# Substitutions in a minibinder against the YjiA C-terminal domain

The target is the CobW C-terminal domain of YjiA, a zinc chaperone from Escherichia coli. The site comprises a strand hairpin, a neighbouring strand and one face of a helix.

Target sequence: ISSIVVELDYPVDISEVSRVMENLLLESADKLLRYKGMLWIDGEPNRLLFQGVQRLYSADWDRPWGDEKPHSTMVFIGIQLPEEEIRAAFAG

Starting binder, 85 residues: MKVVGYLPVSREILEEILSSKPKFVKAALEDENGNEVVDKIKFSEEPLEKNIKKVSILRSSDDEYRNYVLVYDEEEGKWVIYEED

Backbone model:
């Protein structure tokens, strides 16, 4: 069992996040156990929350950042996760 | 009813993600050709049998949600996706 935490201090494009998450599900569905994140999405005042279990996940818009400093935090828990690939996918 | 794919997850895993009552779920499905795709699924709020769920799926080949029925296959341990007439 391994755990990967990814933190980003810049906004990400929502289409790119969708592509990355879909590829991760297709390539690592049998290795992902649980994952979740809070994302700073470019052009959006609200943070995006996602959570997943194996090959299923959901996302919804949460409260706005307001006076809070925006940032992204994602946690992936699984078996022999491709850590370098996951980190590289979000590095821009 | 025509089979159009499969959702290879247990009842327990599906209920876990649904417990937060999400507006939609993204899922890695198997299509009728055996290819894995990721589609958006909206689950009906109507309480149905444990092994039957009404859903709408936005498939990659479509430009809108269409209605389907998920029926759990106890022997295979996965949901079978049927077209709704």

All structures and outcomes here come from computation, with no affinity measured. Substitutions are always in the binder, and each mutant is compared with the parent, the best design so far.

## 1. Ile17Gln

Ile17, in the binder's first helix, rests against target Gln51 and Leu56. Once Ile17Gln is in the sequence, predicted affinity is about unchanged, and the parent stays.

Gln17 hydrogen-bonds to target Ser58 and the backbone of Gln51 and Val53, while touching Val53 and Leu56. The cost of burying a polar amide may cancel the new bonds.

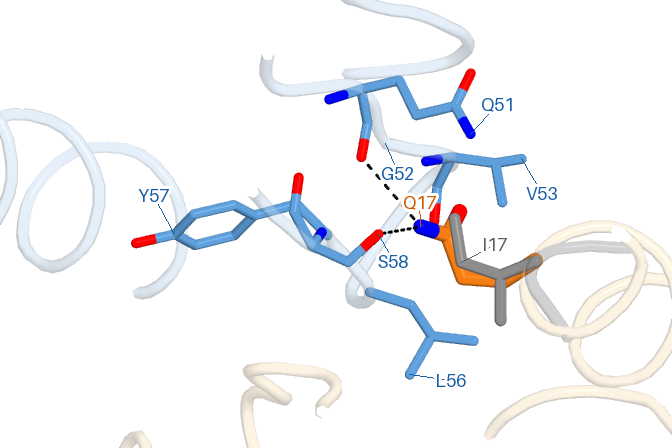
Ile17Gln beside target Gln51, Val53, Leu56 and Ser58, with the old side chain gray, the new one orange and target residues blue. Throughout, dashed lines are the polar contacts of just the one model drawn; the text follows the consensus of the predictions, so the two can differ.

## 2. Ile13Thr + Ile17Gln

Ile13 touches target Val53 and Gln54; Ile17, a helical turn away, meets target Gln51 and Leu56. The variant shows no real gain or loss in modelled binding and is set aside.

Thr13 keeps its neighbours and hydrogen-bonds to target Gln54, while Gln17 repeats its hydrogen bonds. Binder Lys23 loses its salt bridge to target Asp60, possibly offsetting any benefit.

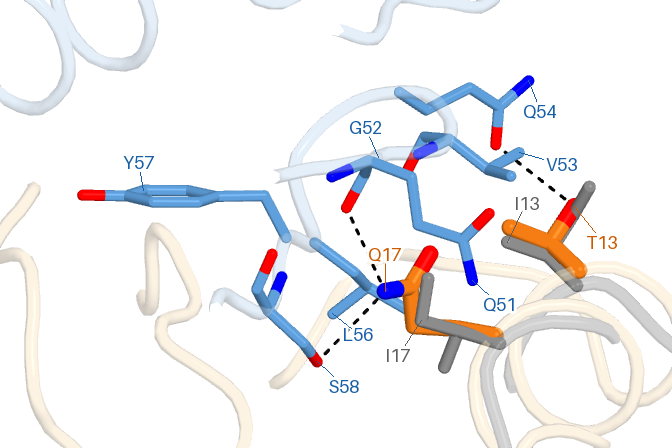
Ile13Thr + Ile17Gln with target Gln51, Val53, Gln54 and Ser58.

## 3. Ile13Thr + Val25Ile

Ile13 lies against target Val53 and Gln54, and Val25, in the binder's second strand, against target Leu56. On a quick computational pass, the pair seems binding-neutral and is not kept.

Thr13 trades packing against target Gln54 for a hydrogen bond. Ile25 still meets only target Leu56, so its extra carbon apparently adds little.

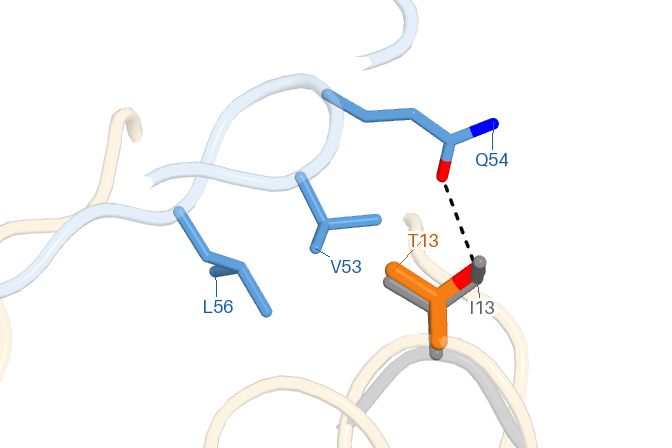
Ile13Thr near target Val53, Gln54 and Leu56.

## 4. Ala27Tyr + Glu36Trp

Ala27, in the second strand, grazes target Arg55 and Leu56; Glu36, in the third, forms a salt bridge with that arginine. With both substitutions in, predicted affinity is far lower, and the parent stands.

The complex cannot be modelled reliably, so the new contacts are unknown. Tyrosine may crowd the interface, and tryptophan cannot keep the salt bridge, but their effects are not separated.

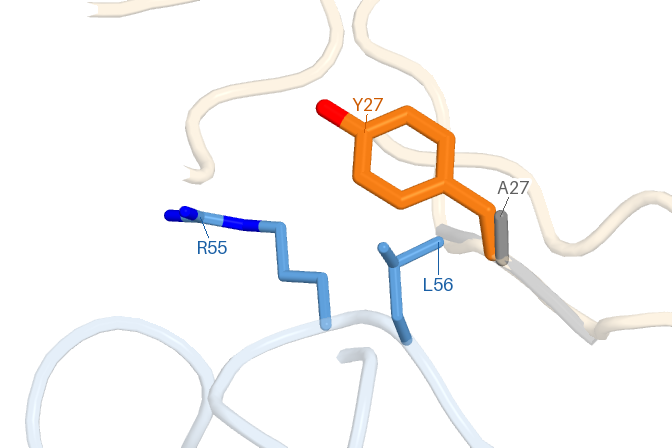
Ala27Tyr with target Arg55 and Leu56.

## 5. Leu7Trp + Ile17Ser

Leu7, in the first strand, and Ile17 both contact target Leu56, with Ile17 also reaching target Gln51. This variant is dropped, as it is predicted to bind far worse.

Both new residues touch target Leu56, but binder Val9 loses target Arg55 and Leu56, and binder Glu16 loses target Val53. A bulky ring combined with a shortened side chain plausibly distorts the hydrophobic cluster, despite new contacts from binder Ala27 and Ala28.

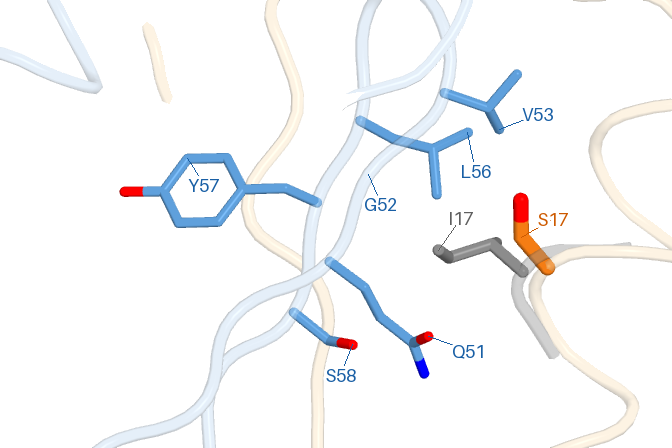
Ile17Ser facing target Gln51, Val53 and Leu56.

## 6. Ile13Val + Lys26Met

Ile13 contacts target Val53 and Gln54. Lys26, in the second strand, salt-bridges to target Glu22 and lies against target Tyr57, sharing a backbone hydrogen bond with it. At first look, the pair seems to help predicted binding, and this mutant becomes the parent.

Val13 keeps the same partners. Met26 gives up the salt bridge but holds target Tyr57 as before, and binder Val38 gains target Leu25. An uncharged chain may suit the aromatic surface, though neither substitution can take sole credit.

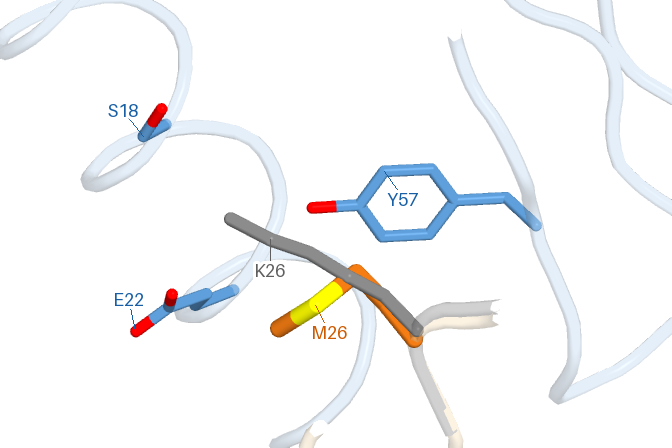
Lys26Met beside target Ser18, Glu22 and Tyr57.

## 7. Val13Ile + Leu14Val

Val13 meets target Val53 and Gln54, while its helix neighbour Leu14 only brushes target Leu56. Once both are replaced, computed affinity is about the same, so the parent remains.

Ile13 now reaches target Leu56, and Val14 stays marginal. Binder Val9, Glu16 and Val38 give up some packing, suggesting that contact is merely redistributed.

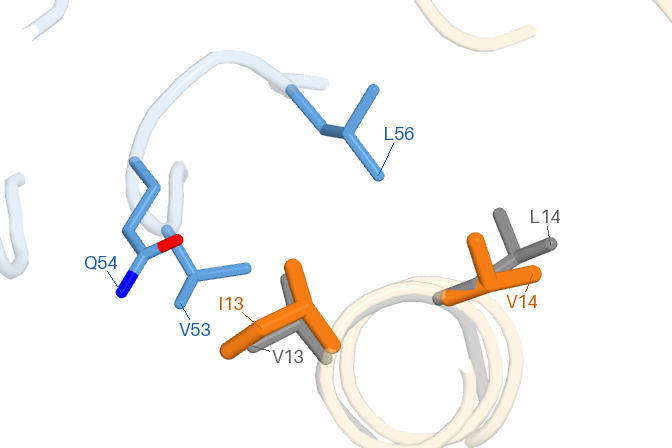
Val13Ile + Leu14Val near target Val53, Gln54 and Leu56.

## 8. Ile17Gln

In this parent, Ile17 leans on target Leu56. The Ile17Gln variant is a drop, with slightly worse predicted binding.

Gln17 makes the hydrogen bonds seen in mutant 1, but binder Ser20 loses its own to target Gln51. Again the amide seems at best to repay its burial, and the lost bond may tip the balance.

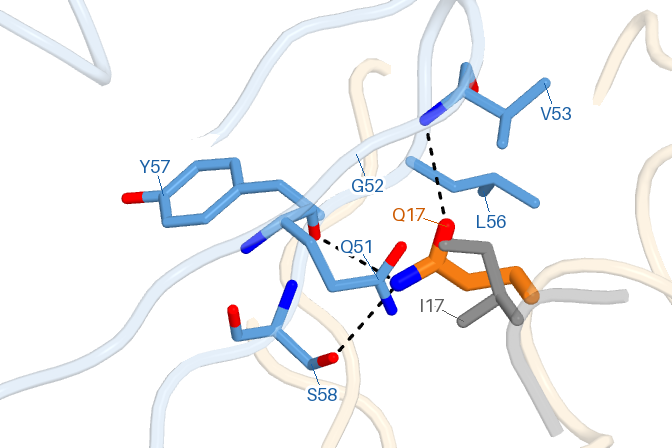
Ile17Gln among target Gln51, Val53, Leu56, Tyr57 and Ser58.

## 9. Val9Trp + Glu16Tyr

Loop residue Val9 touches target Arg55 and Leu56. Helix residue Glu16 pairs with the charge of target Arg34 and contacts target Val53. A quick pass suggests the pair hurts predicted binding severely, and it is discarded.

No dependable binding geometry emerges. Tryptophan may overfill the valine's space, and tyrosine removes a complementary charge; either or both could be responsible.

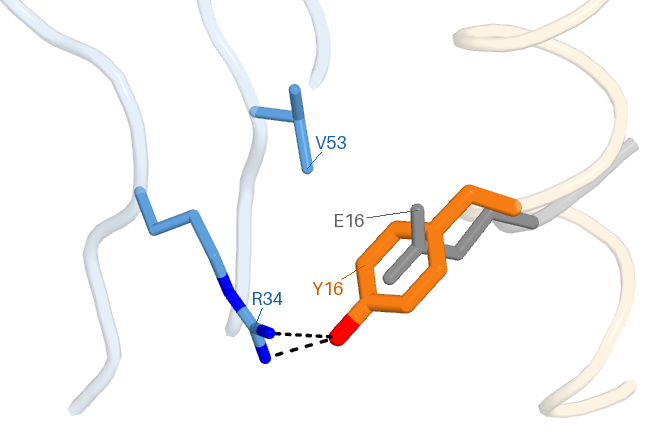
Glu16Tyr with target Arg34 and Val53.

## 10. Leu14Trp + Val37Trp

Leu14 skims target Leu56, and Val37, in the third strand, hardly reaches target Leu26. With both tryptophans in, expected affinity is lower, and the parent is retained.

Trp14 settles against target Leu56, while Trp37 remains peripheral. These contacts do not explain the decline.

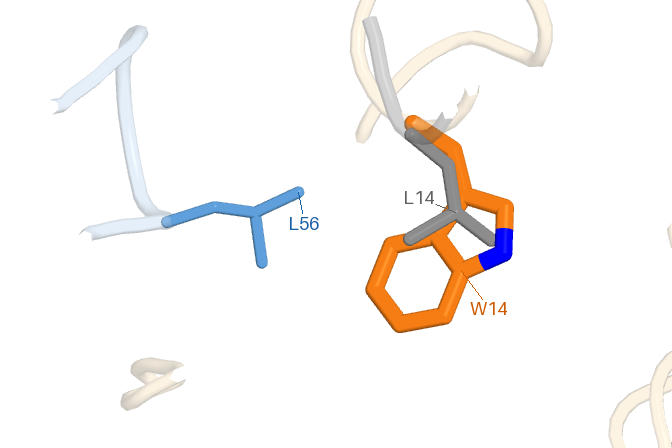
Leu14Trp beside target Leu56.

## 11. Met26Lys + Glu36Leu

Met26 lies along target Tyr57, and Glu36 salt-bridges to target Arg55. The variant brings no clear predicted gain or loss and is not carried forward.

Lys26 regains target Glu22, Leu36 contacts target Leu26, and binder Glu30 takes over the bridge to target Arg55. That replacement may cushion the removal of Glu36.

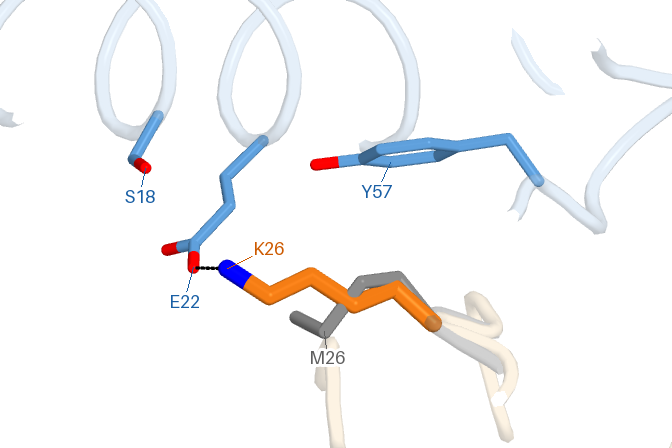
Met26Lys with target Ser18, Glu22 and Tyr57.

## 12. Val13Thr + Ser20Phe

Val13 sits against target Val53 and Gln54; Ser20, further along the helix, hydrogen-bonds to target Gln51. On a quick pass, the pair seems to help modelled binding slightly, giving a new parent.

Thr13 preserves the packing and adds a hydrogen bond to target Gln54. Phe20 lies against target Gln51, while binder Ile17 gains target Tyr57 and binder Glu36 gains target Leu26. Earlier Thr13 combinations are neutral, which hints at a role for the ring without isolating it.

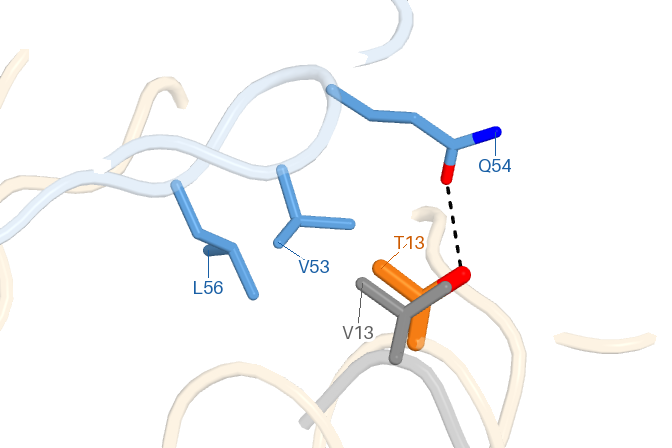
Val13Thr near target Val53, Gln54 and Leu56.

## 13. Ala28Leu

Ala28, in the second strand, touches target Arg55 and hydrogen-bonds to it through the backbone. Once Ala28Leu is in the sequence, predicted affinity is slightly higher, and this becomes the parent.

Leu28 retains those interactions and extends to Leu25 and Leu26 on the target helix, although binder Glu36 loses the latter. The gain probably comes from covering hydrophobic surface beyond alanine's reach.

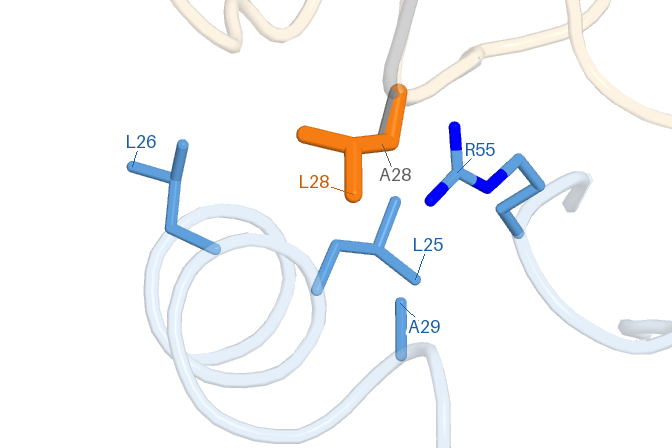
Ala28Leu with target Leu25, Leu26, Ala29 and Arg55.

## 14. Phe20Leu + Asp63Gly

Phe20 rests on target Gln51; loop residue Asp63 has no persistent target contact. The variant is neither better nor worse in predicted binding, so the parent stays.

Leu20 still covers target Gln51, and Gly63 remains uninvolved. Although nearby packing shifts, position 20 apparently does not require an aromatic ring.

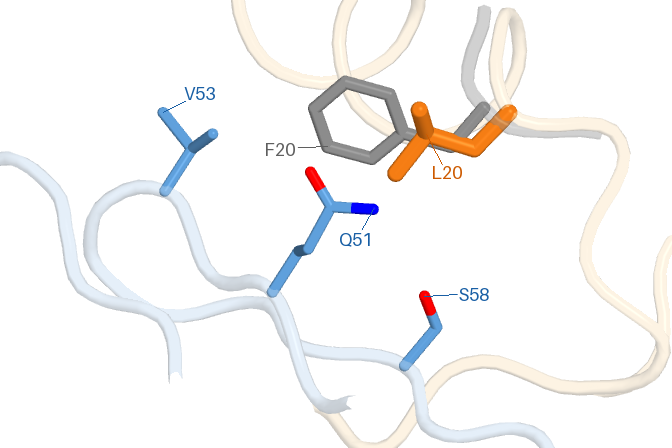
Phe20Leu beside target Gln51, Val53 and Ser58.

## 15. Glu16Trp

Glu16 forms a salt bridge with target Arg34 and touches target Val53. A quick computed comparison finds Glu16Trp roughly binding-neutral, and it is not adopted.

Trp16 lies against both residues, so broad contact may compensate for the lost charge pair. This tolerance casts more suspicion on Val9Trp in mutant 9, though tyrosine is untested alone.

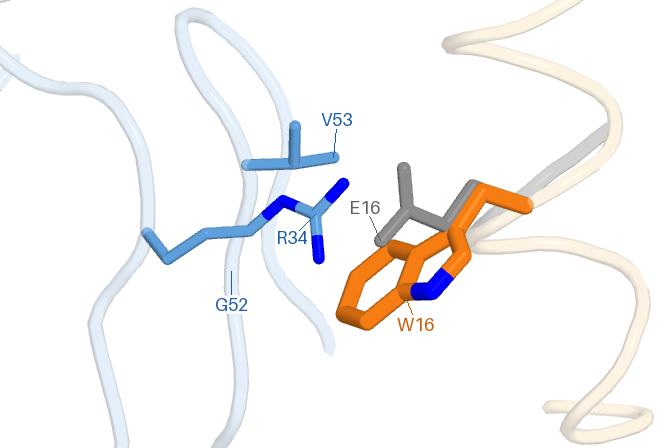
Glu16Trp with target Arg34, Gly52 and Val53.

## 16. Thr13Ile + Met26Lys

Thr13 contacts target Val53 and Gln54, hydrogen-bonding to the latter, and Met26 runs alongside target Tyr57. With both starting residues restored, predicted affinity is lower, and the parent holds.

The bond to target Gln54 disappears, and binder Leu28 loses target Leu25. Lys26 recovers its bridge to target Glu22, apparently without making up the difference. Ile13 and Lys26 each return in a neutral pair earlier, so their cost may depend on context.

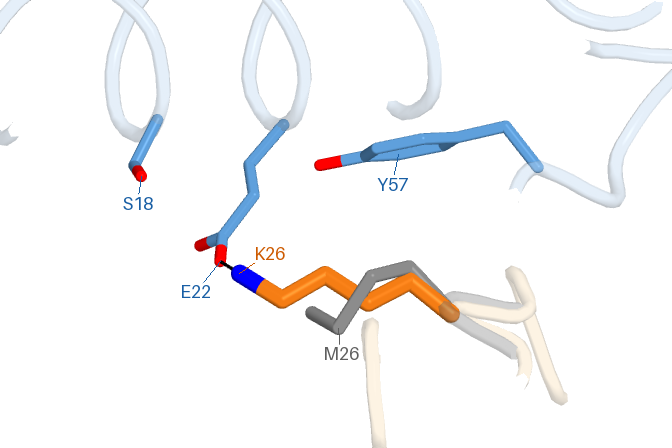
Met26Lys near target Ser18, Glu22 and Tyr57.

## 17. Lys23Ser + Leu28Ala

Loop residue Lys23 salt-bridges to target Asp60, and Leu28 contacts target Leu25, Leu26 and Arg55. The variant is dropped, being expected to bind worse.

Ser23 scarcely reaches target Asp60. Ala28 keeps its backbone bonds but loses the target helix. Undoing Ala28Leu likely explains part of the decline, and the missing salt bridge may add to it.

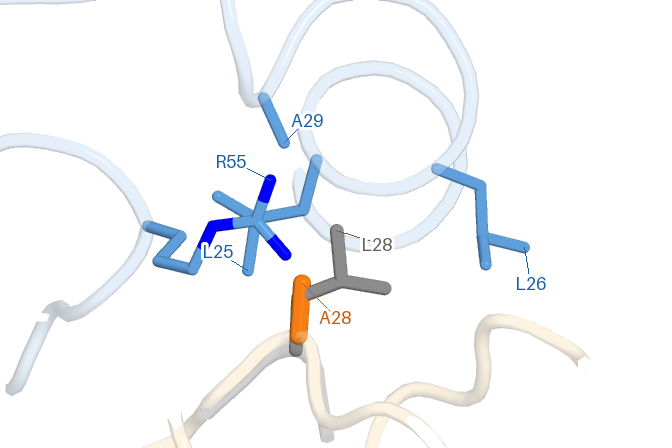
Leu28Ala beside target Leu25, Leu26, Ala29 and Arg55.

## Final design and target preferences

The best design is mutant 13, carrying Ile13Thr + Ser20Phe + Lys26Met + Ala28Leu. It is predicted to bind far better than the start, with a confidently modelled interface.

Final sequence: MKVVGYLPVSRETLEEILSFKPKFVMALLEDENGNEVVDKIKFSEEPLEKNIKKVSILRSSDDEYRNYVLVYDEEEGKWVIYEED

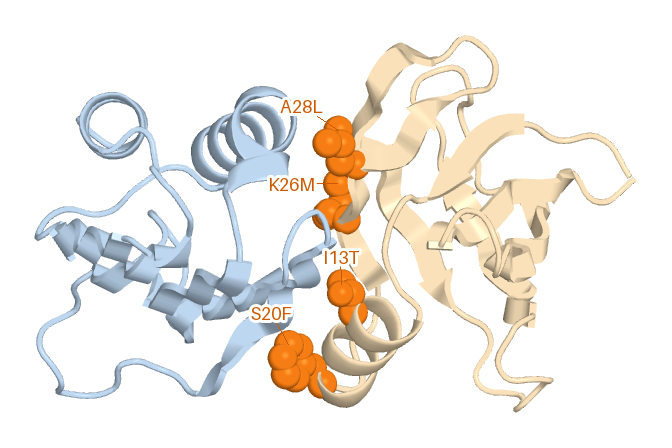
The final complex, with the target pale blue, the binder pale orange and side chains that differ from the start as orange spheres.

The predictions favor a binder strand whose backbone, at positions 26 and 28, pairs with target Tyr57 and Arg55. Alongside it, aliphatic side chains at binder positions 7, 9, 17 and 25 surround target Leu56. Leucine at 28 joins binder Val38 against the target helix and provides the only gain traced to a single substitution.

With support only from combined changes, the predictions also favor a small branched residue at binder position 13, methionine at 26, phenylalanine or leucine at 20, and lysine at 23 facing target Asp60. The salt bridges from binder Glu16 and Glu36 appear replaceable when other contacts compensate.

Glutamine at binder position 17 adds hydrogen bonds without predicted benefit. Above all, the predictions argue against large aromatics around target Leu56: every pair placing one at binder position 7, 9, 14 or 27 fares worse, although none of these is tested alone.